The binder, a nanobody, covered a mixed surface on a bacterial helix-turn-helix domain-containing protein: leucines from two helices, with charged side chains and exposed backbone around them. All structures and binding effects described here were predicted computationally, not measured.

Target sequence: MKRKMDDERLTYTIEECARLLGIGRNMAYERAKTGEIPVLKIGKRFLVPKRALDKLLEEGKPVASGGP

Starting nanobody: QVQLQESGGGLVQAGGSLRLSCAASRSSISGYVINWYRQPPGMQRELVATISVLGDTDYADSVKGRFTISRDRARNTVYLQMNSLKPEDTGVYYCNASRYVVRTGGTIEYWGQGTQVTVSS

Modelled complex:
């Protein structure tokens, strides 16, 4: 019996993303500003899409635009 | 489950260099923060170097400028280049792979068996 809520998340906070990547909170916000960590604005919050985070975790760097 | 195996340790004269390798198997370590720790004789294990998922590095003050951590994602391997070695760098060096788990607020960790580094004067 497994709970599936974490597997079905659509977004993460920038702070959660920082912890998953092993970087400081300030660095994560700077990377969001540069586009190295892609963010969406949802209301007044900035969130990292799950698909983008999964690519960062799998590849260890932002995926270049226009990948195959 | 990640398995880690360190190699590259040995005996070296002060001022010399060694490169340690941490080879991972059974699973990719690309989504993990990788750390090198060392345990000097009779002392507690201490963090030496870390590399984030994105490749950002950080070092203990005692090794800054002399040690370099790096990743080779294609080989699923992390390295520690150790230059200008001193007798104080003697110890068992351990590779550690860690990942934060959002759901629990905890950390999953895997450890290698360690490799001995001995620096003679």
């Amino acid at each position: 019996m497994k709970r599936k809520m974490d597997d079905e998340r659509l977004t993460y906070t920038i702070e959660e993303c920082a912890r998953l990547l092993g970087i400081g909170r300030n660095m994560a916000y700077e990377r969001a500003k540069t586009g190295e960590i892609p963010v969406l604005k949802i209301g007044k919050r900035f969130l990292v899409p799950k698909r983008a985070l999964d690519k960062l975790l799998e590849e260890g760097k932002p995926v270049a635009s226009g990948g195959p | 489950q990640v398995q880690l195996q360190e190699s590259g340790g040995g005996l070296v004269q002060a001022g010399g260099s060694l490169r340690l390798s941490c080879a991972a198997s059974r699973s990719s370590i690309s989504g993990y923060v990788i750390n090198w720790y060392r345990q000097p004789p009779g002392m507690q294990r201490e963090l030496v170097a870390t590399i984030s998922v994105l490749g950002d590095t950080d070092y203990a003050d005692s090794v800054k400028g002399r040690f370099t951590i790096s990743r080779d994602r294609a080989r699923n391997t992390v390295y520690l280049q150790m230059n200008s070695l001193k007798p104080e760098d003697t110890g068992v060096y351990y590779c550690n792979a860690s990942r934060y788990v959002v759901r629990t607020g905890g950390t999953i960790e895997y450890w290698g068996q360690g490799t001995q580094v001995t620096v003679s004067s």

Residues are numbered sequentially along each chain, without an antibody numbering scheme. At the start, CDR1 hydrogen-bonded to the backbone of target L57 and E58, CDR2 lay against target L21 and R31, and CDR3 covered target E16, R19 and L20. Every edit was made in the nanobody, on the best design so far, called the working design.

## Trial 1: D56→E

D56→E left computed binding about the same, and the starting sequence remained the working design. In CDR2, D56 had touched target M27 and formed a salt bridge with R31. Glutamate keeps the charge on a longer arm, which may explain the tolerance, although the variant could not be placed reliably enough to confirm the bridge.

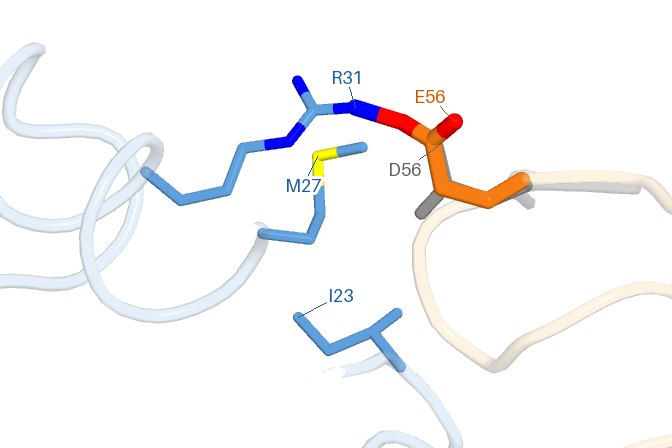
D56→E is shown near target I23, M27 and R31, with the old side chain gray, the new one orange and target residues blue. In every panel, a dashed line is a polar contact in that particular model; only those that persist from model to model count as bonds in the text.

## Trial 2: S30→N and L54→F

With S30→N and L54→F, the nanobody was predicted to bind more weakly. S30, in CDR1, had hydrogen-bonded to the backbone of target L57 and E58, while L54, in CDR2, rested against target L21 and R31. Both replacements add bulk, but without a dependable model of the complex, neither could be singled out.

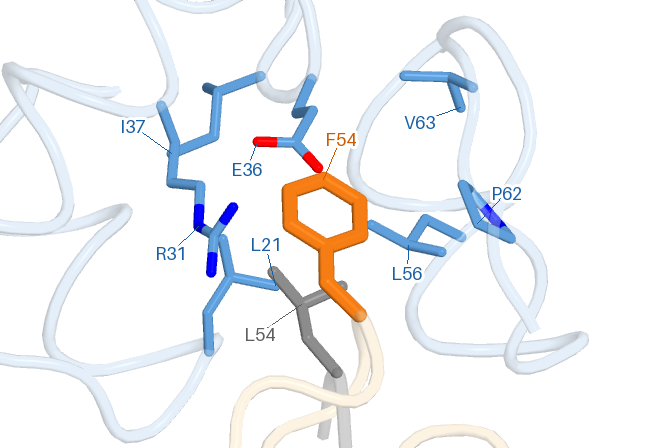
L54→F is shown with target L21, R31, I37, L56 and P62.

## Trial 3: L54→F and R103→D

Pairing L54→F with R103→D was predicted to be damaging. R103, in CDR3, had lain against target D6, so aspartate there might have replaced attraction with repulsion. The new contacts were uncertain, however, and the phenylalanine could equally have been responsible.

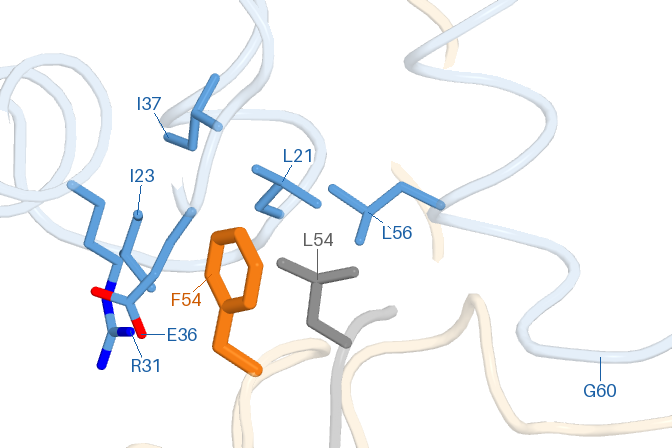
L54→F appears among target L21, I23, R31, I37 and L56.

## Trial 4: L54→F

L54→F alone lowered computed binding and left the nanobody's placement uncertain. This edit could therefore have accounted for the previous two losses. A rigid aromatic ring may have fitted less easily than leucine against target L21 and R31, at least in the starting sequence.

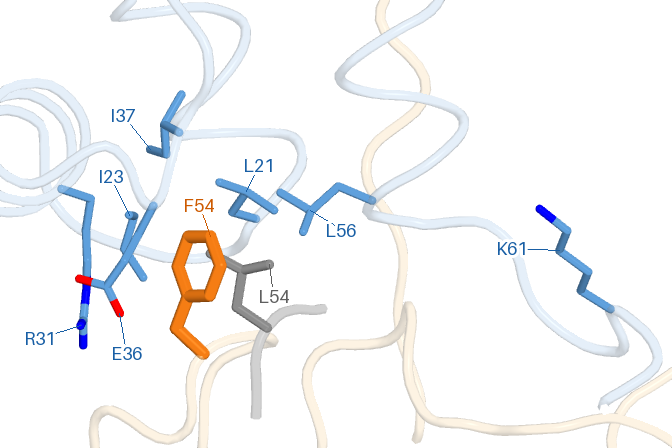
L54→F is drawn beside target L21, I23, R31, L56 and K61.

## Trial 5: S30→H and D56→R

S30→H with D56→R made the nanobody less likely to bind, by the model. Arginine put a positive charge where aspartate had paired with target R31, and histidine put a ring where a small serine had met the target backbone. Either could have hurt, and no trustworthy structure emerged to distinguish them.

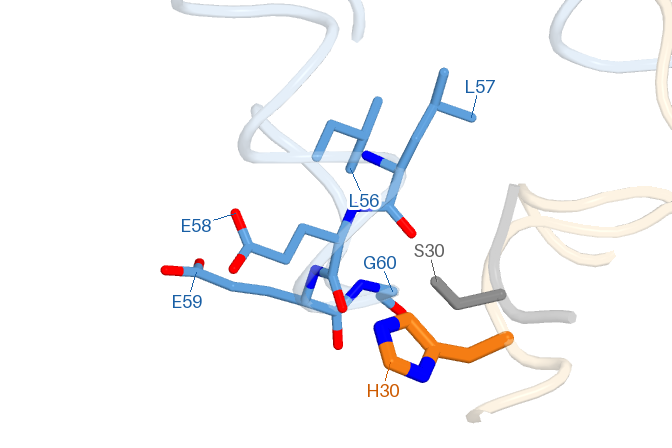
S30→H is shown along target L56 through G60.

## Trial 6: S30→N, V33→L and D56→R

The combination of S30→N, V33→L and D56→R was predicted to destabilize the complex. V33, in CDR1, had only grazed target L21 and G22, and where the longer leucine would sit was unresolved. Repulsion between the new arginine and target R31 was again plausible, though not tested separately.

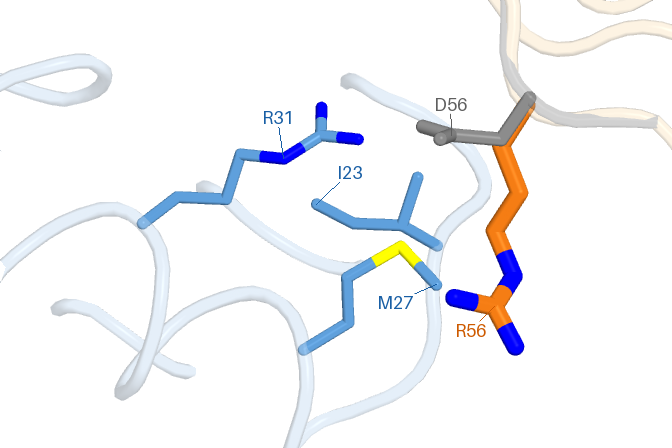
D56→R is laid onto the earlier design's pose, near target I23, M27 and R31.

## Trial 7: G31→S, S52→T and L54→N

Computed binding went down with G31→S, S52→T and L54→N, and the starting sequence stayed in place. G31 had shared a backbone hydrogen bond with target L57, and S52, in CDR2, had skimmed target L21, G22 and I23. No reliable arrangement was found. Added bulk at either position, or a polar asparagine against target L21, might explain the loss.

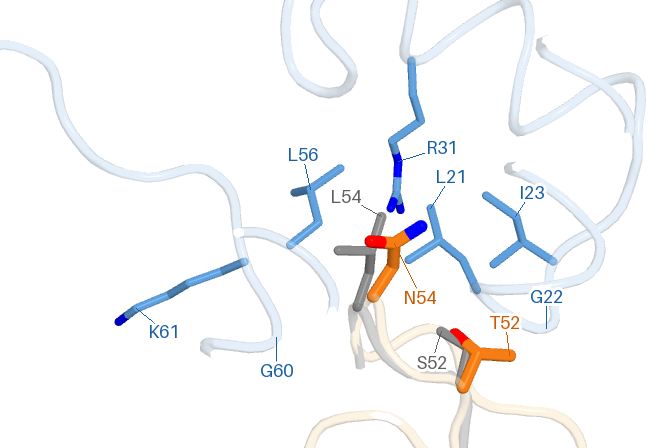
L54→N and S52→T are laid onto the earlier design's pose, with target L21, G22, I23 and R31.

## Trial 8: S52→A and R103→D

With S52→A and R103→D, the nanobody was predicted to bind more tightly, and both edits entered the working design. A52 settled against target G22, where serine had made only slight contact. A methyl group may suit such a close approach because it has no hydroxyl needing a partner. D103 gave up the contact with target D6 and lightly touched R9, a plausible neighbour for an acid. The gain could not be divided between the edits.

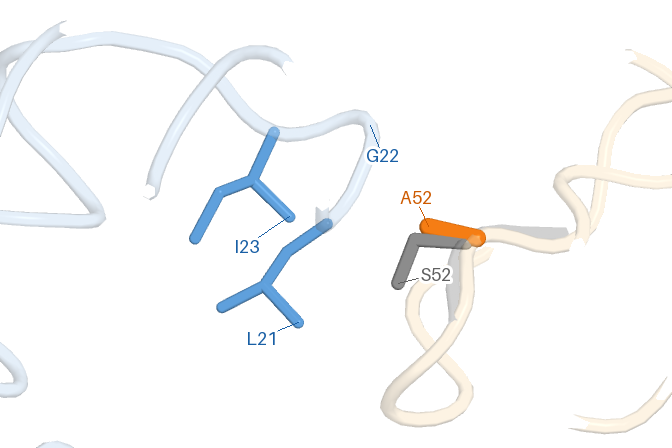
S52→A is shown beside target L21, G22 and I23.

## Trial 9: D56→Y and V102→N

D56→Y with V102→N was predicted to be severely damaging. In the working design, D56 touched target I23 and M27 and paired with R31, while V102, in CDR3, lay against target Y12, E16 and L20. The edits removed a charge partner and made a hydrophobic contact polar. Both are plausible costs, though the variant's own contacts could not be established.

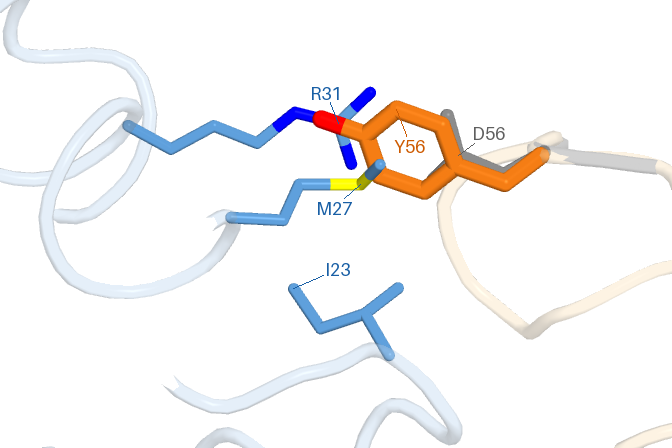
D56→Y is laid onto the earlier design's pose, next to target I23, M27 and R31.

## Trial 10: S30→R and D56→N

Computed binding fell sharply with S30→R and D56→N. Asparagine is about the size of aspartate but cannot form the salt bridge with target R31. Arginine is far longer than the serine that had bonded to the backbone of target L57 and E58. With no credible placement, lost charge and added bulk both remained possible causes.

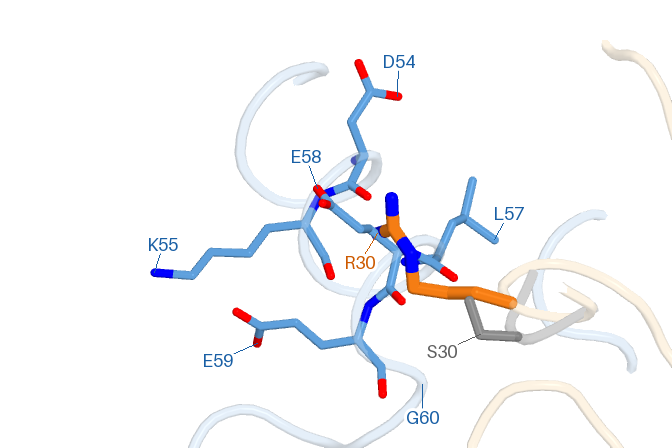
S30→R is laid onto the earlier design's pose, near target K55, L57, E58, E59 and G60.

## Trial 11: G31→S and L54→I

G31→S and L54→I left the nanobody much less likely to bind, by the model. By now L54 lay against target L21 and the loop residues G60, K61 and P62. Isoleucine branches closer to the backbone and may have fitted poorly, while serine may have disturbed the bond between G31 and target L57. The resulting structure was too uncertain to test either idea.

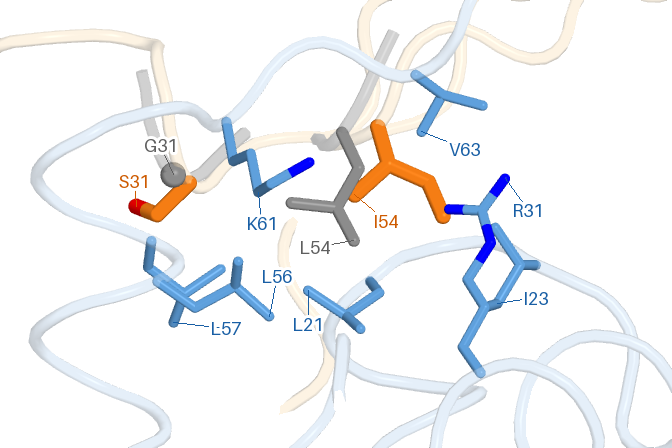
L54→I and G31→S are shown with target L21, R31, L56, L57 and K61.

## Trial 12: S30→N, V33→I and L54→F

Together, S30→N, V33→I and L54→F were predicted to stabilize the complex, and all three were carried forward. N30 kept the hydrogen bond to the backbone of target E58, lost the one to L57, and leaned against E59. I33 made firmer contact with target L21 and G22 than valine had. F54 kept leucine's contacts and also reached target R31 and L56. Nearby, nanobody V53 gained contact with target G60, and the side chain of framework R73 shifted from G60 to K61.

The larger hydrophobic side chains seem to have filled the space around target L21 better. Yet S30→N with L54→F had lowered computed binding in trial 2, so their effect apparently depended on I33, A52 or D103, alone or together.

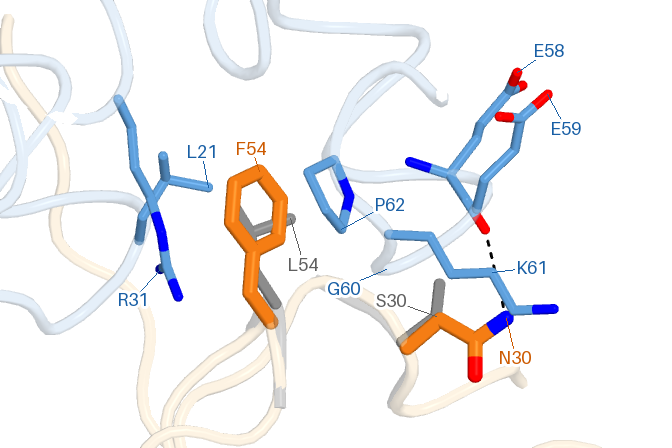
L54→F and S30→N are shown with target L21, R31 and E58 through P62.

## Trial 13: V102→P

V102→P was predicted to be advantageous and joined the working design. Proline kept valine's contacts with target Y12, E16 and L20, but not the one with R9. Its neighbour D103 now lay against target R9 and Y12 and hydrogen-bonded to Y12. Proline restricts the backbone, so it may have held CDR3 in a shape that presented the aspartate well.

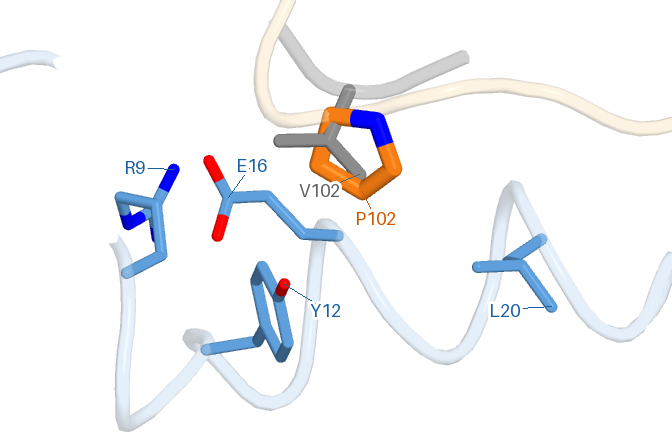
V102→P is shown with target R9, Y12, E16 and L20.

## Trial 14: N30→G

After N30→G, the nanobody was predicted to bind more weakly, so asparagine stayed. The hydrogen bond to the backbone of target E58 and the contact with E59 gave way to faint contact with L57 and G60. Nanobody R73 also moved from target K61 back to G60. This single edit suggests that a polar side chain helped anchor CDR1 at the end of the target helix.

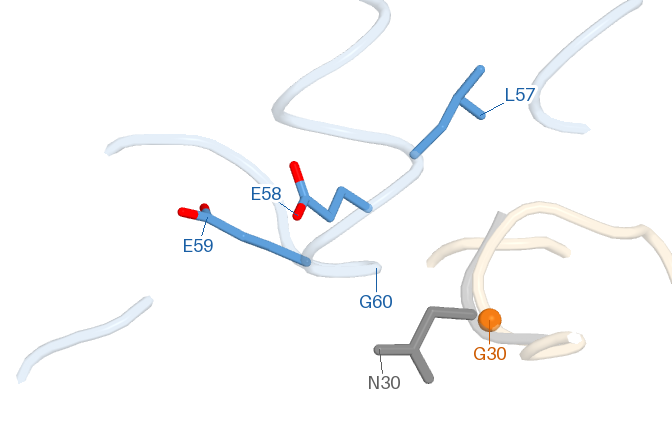
N30→G is shown beside target L57, E58, E59 and G60.

## Trial 15: N30→Y and Y100→R

N30→Y with Y100→R was predicted to destabilize the complex greatly. Y100, in CDR3, had rested against target R19 and L20, where arginine would lose the aromatic surface and bring like charges together. Tyrosine may also have been too large to replace the bond between N30 and target E58. The nanobody's position was unresolved, so both explanations are tentative.

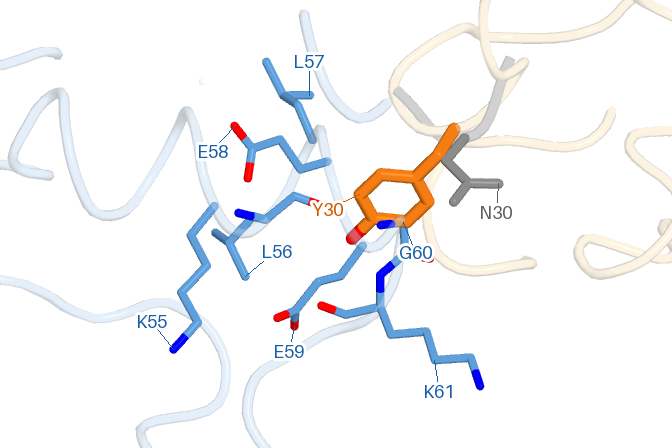
N30→Y is laid onto the earlier design's pose, along target K55 through K61.

## Trial 16: V53→I, F54→I and P102→E

A large drop in computed binding followed V53→I, F54→I and P102→E. V53, in CDR2, had shared a backbone hydrogen bond with target L21 and fitted against L21, L57 and G60, perhaps leaving little spare room. Isoleucine at 54 offered less surface than the ring, which by now also reached target I37. Glutamate at 102 would put an acid near target E16. No dependable structure showed which mattered.

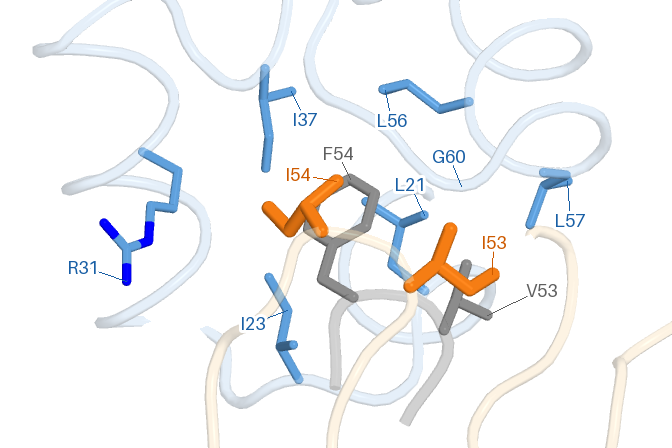
F54→I and V53→I are shown with target L21, R31, I37, L56, L57 and G60.

## Trial 17: I33→P, F54→L and Y100→W

With I33→P, F54→L and Y100→W, the nanobody was predicted to bind far more weakly. P33 kept target G22 but lost L21, and L54 no longer reached target L21, I37 or G60. W100 kept target R19 but exchanged L20 for E16. The unedited N30 also lost its hold on target E58 and E59, while nanobody D56 and R73 gained contacts with target M27 and G60, respectively. All three edited positions had withdrawn from target L20 or L21, suggesting that covering these leucines mattered.

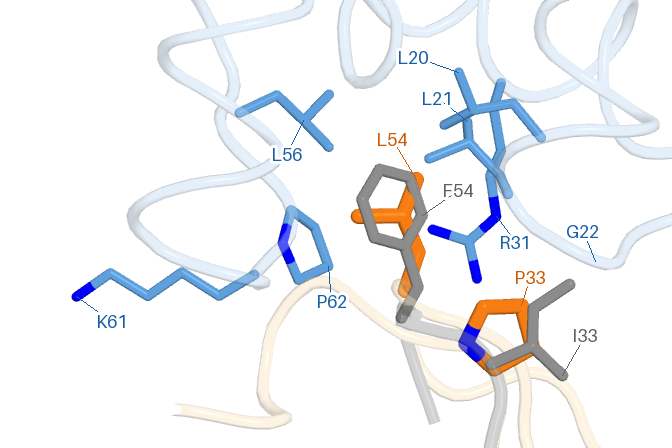
F54→L and I33→P are shown with target L20, L21, G22, R31, L56 and P62.

## Trial 18: P102→F

P102→F alone was predicted to be highly damaging, and it left no reliable bound arrangement. Valine and proline had both fitted against target Y12, E16 and L20. Phenylalanine is also hydrophobic, so its bulk, perhaps together with the loss of proline's rigidity, was the likelier problem.

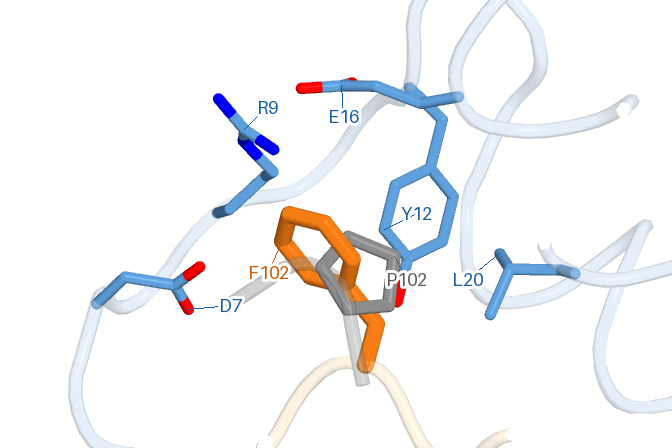
P102→F is drawn with target D7, R9, Y12, E16 and L20.

## Trial 19: N30→Y, Y100→P and D103→W

By the model, N30→Y, Y100→P and D103→W made binding far less likely, and the working design was unchanged. The edits replaced the residues that hydrogen-bonded to target E58 and Y12 with large aromatics, and removed the ring lying against target R19 and L20. The new contacts could not be determined, nor the loss assigned to one edit.

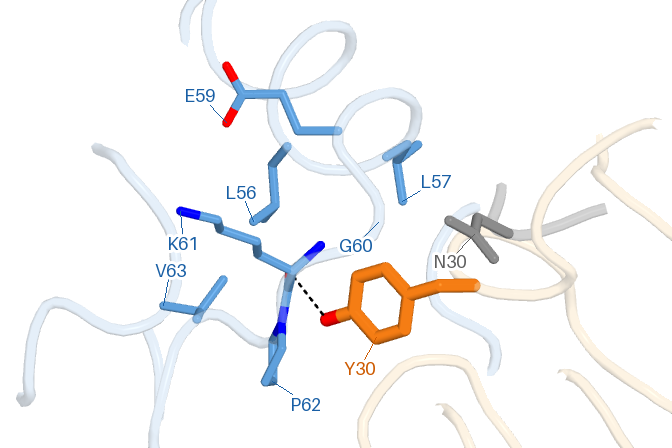
N30→Y is shown near target L56, L57, E59, G60 and K61.

## What the predictions favor

The best design was the one reached in trial 13. It carried S30→N, V33→I, S52→A, L54→F, V102→P and R103→D, had a confidently modelled interface, and was predicted to bind far more tightly than the starting nanobody.

Final sequence: QVQLQESGGGLVQAGGSLRLSCAASRSSINGYIINWYRQPPGMQRELVATIAVFGDTDYADSVKGRFTISRDRARNTVYLQMNSLKPEDTGVYYCNASRYVPDTGGTIEYWGQGTQVTVSS

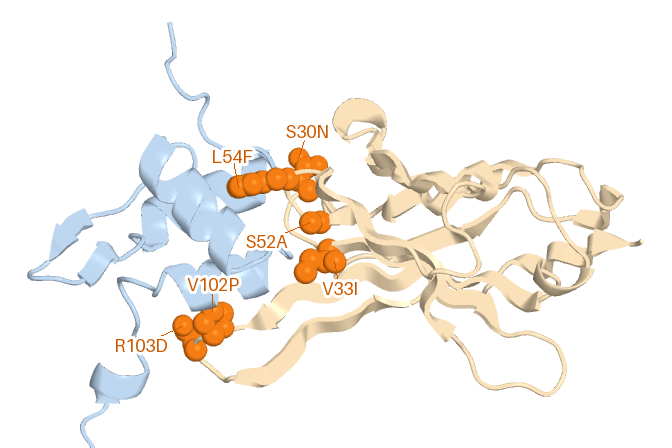
The whole final complex is shown with the target pale blue, the binder pale orange and the side chains that differ from the start as orange spheres.

The predictions favor a close hydrophobic fit around target L21 and G22, supplied by nanobody I33, A52, V53 and F54. The phenylalanine spanned a broad patch from target L21 and R31 to the G60–P62 loop, but it was favored only in combination with other edits. In CDR3, they favor tyrosine at 100 against target R19 and L20, and a compact nonpolar residue at 102, with proline preferred to valine.

Around that core, the favored design had a modest polar side chain at 30 for the backbone of target E58, an acid at 56 for target R31, and an aspartate at 103 for target R9 and Y12. Nanobody G31 and R73 added hydrogen bonds to the backbone of target L57 and G60.

The predictions argue most directly against glycine at 30 and phenylalanine at 102. With less certainty, because those edits came in groups, they also disfavor bulky residues at 30, serine at 31, losing the negative charge at 56, and changes that uncover target L20 or L21.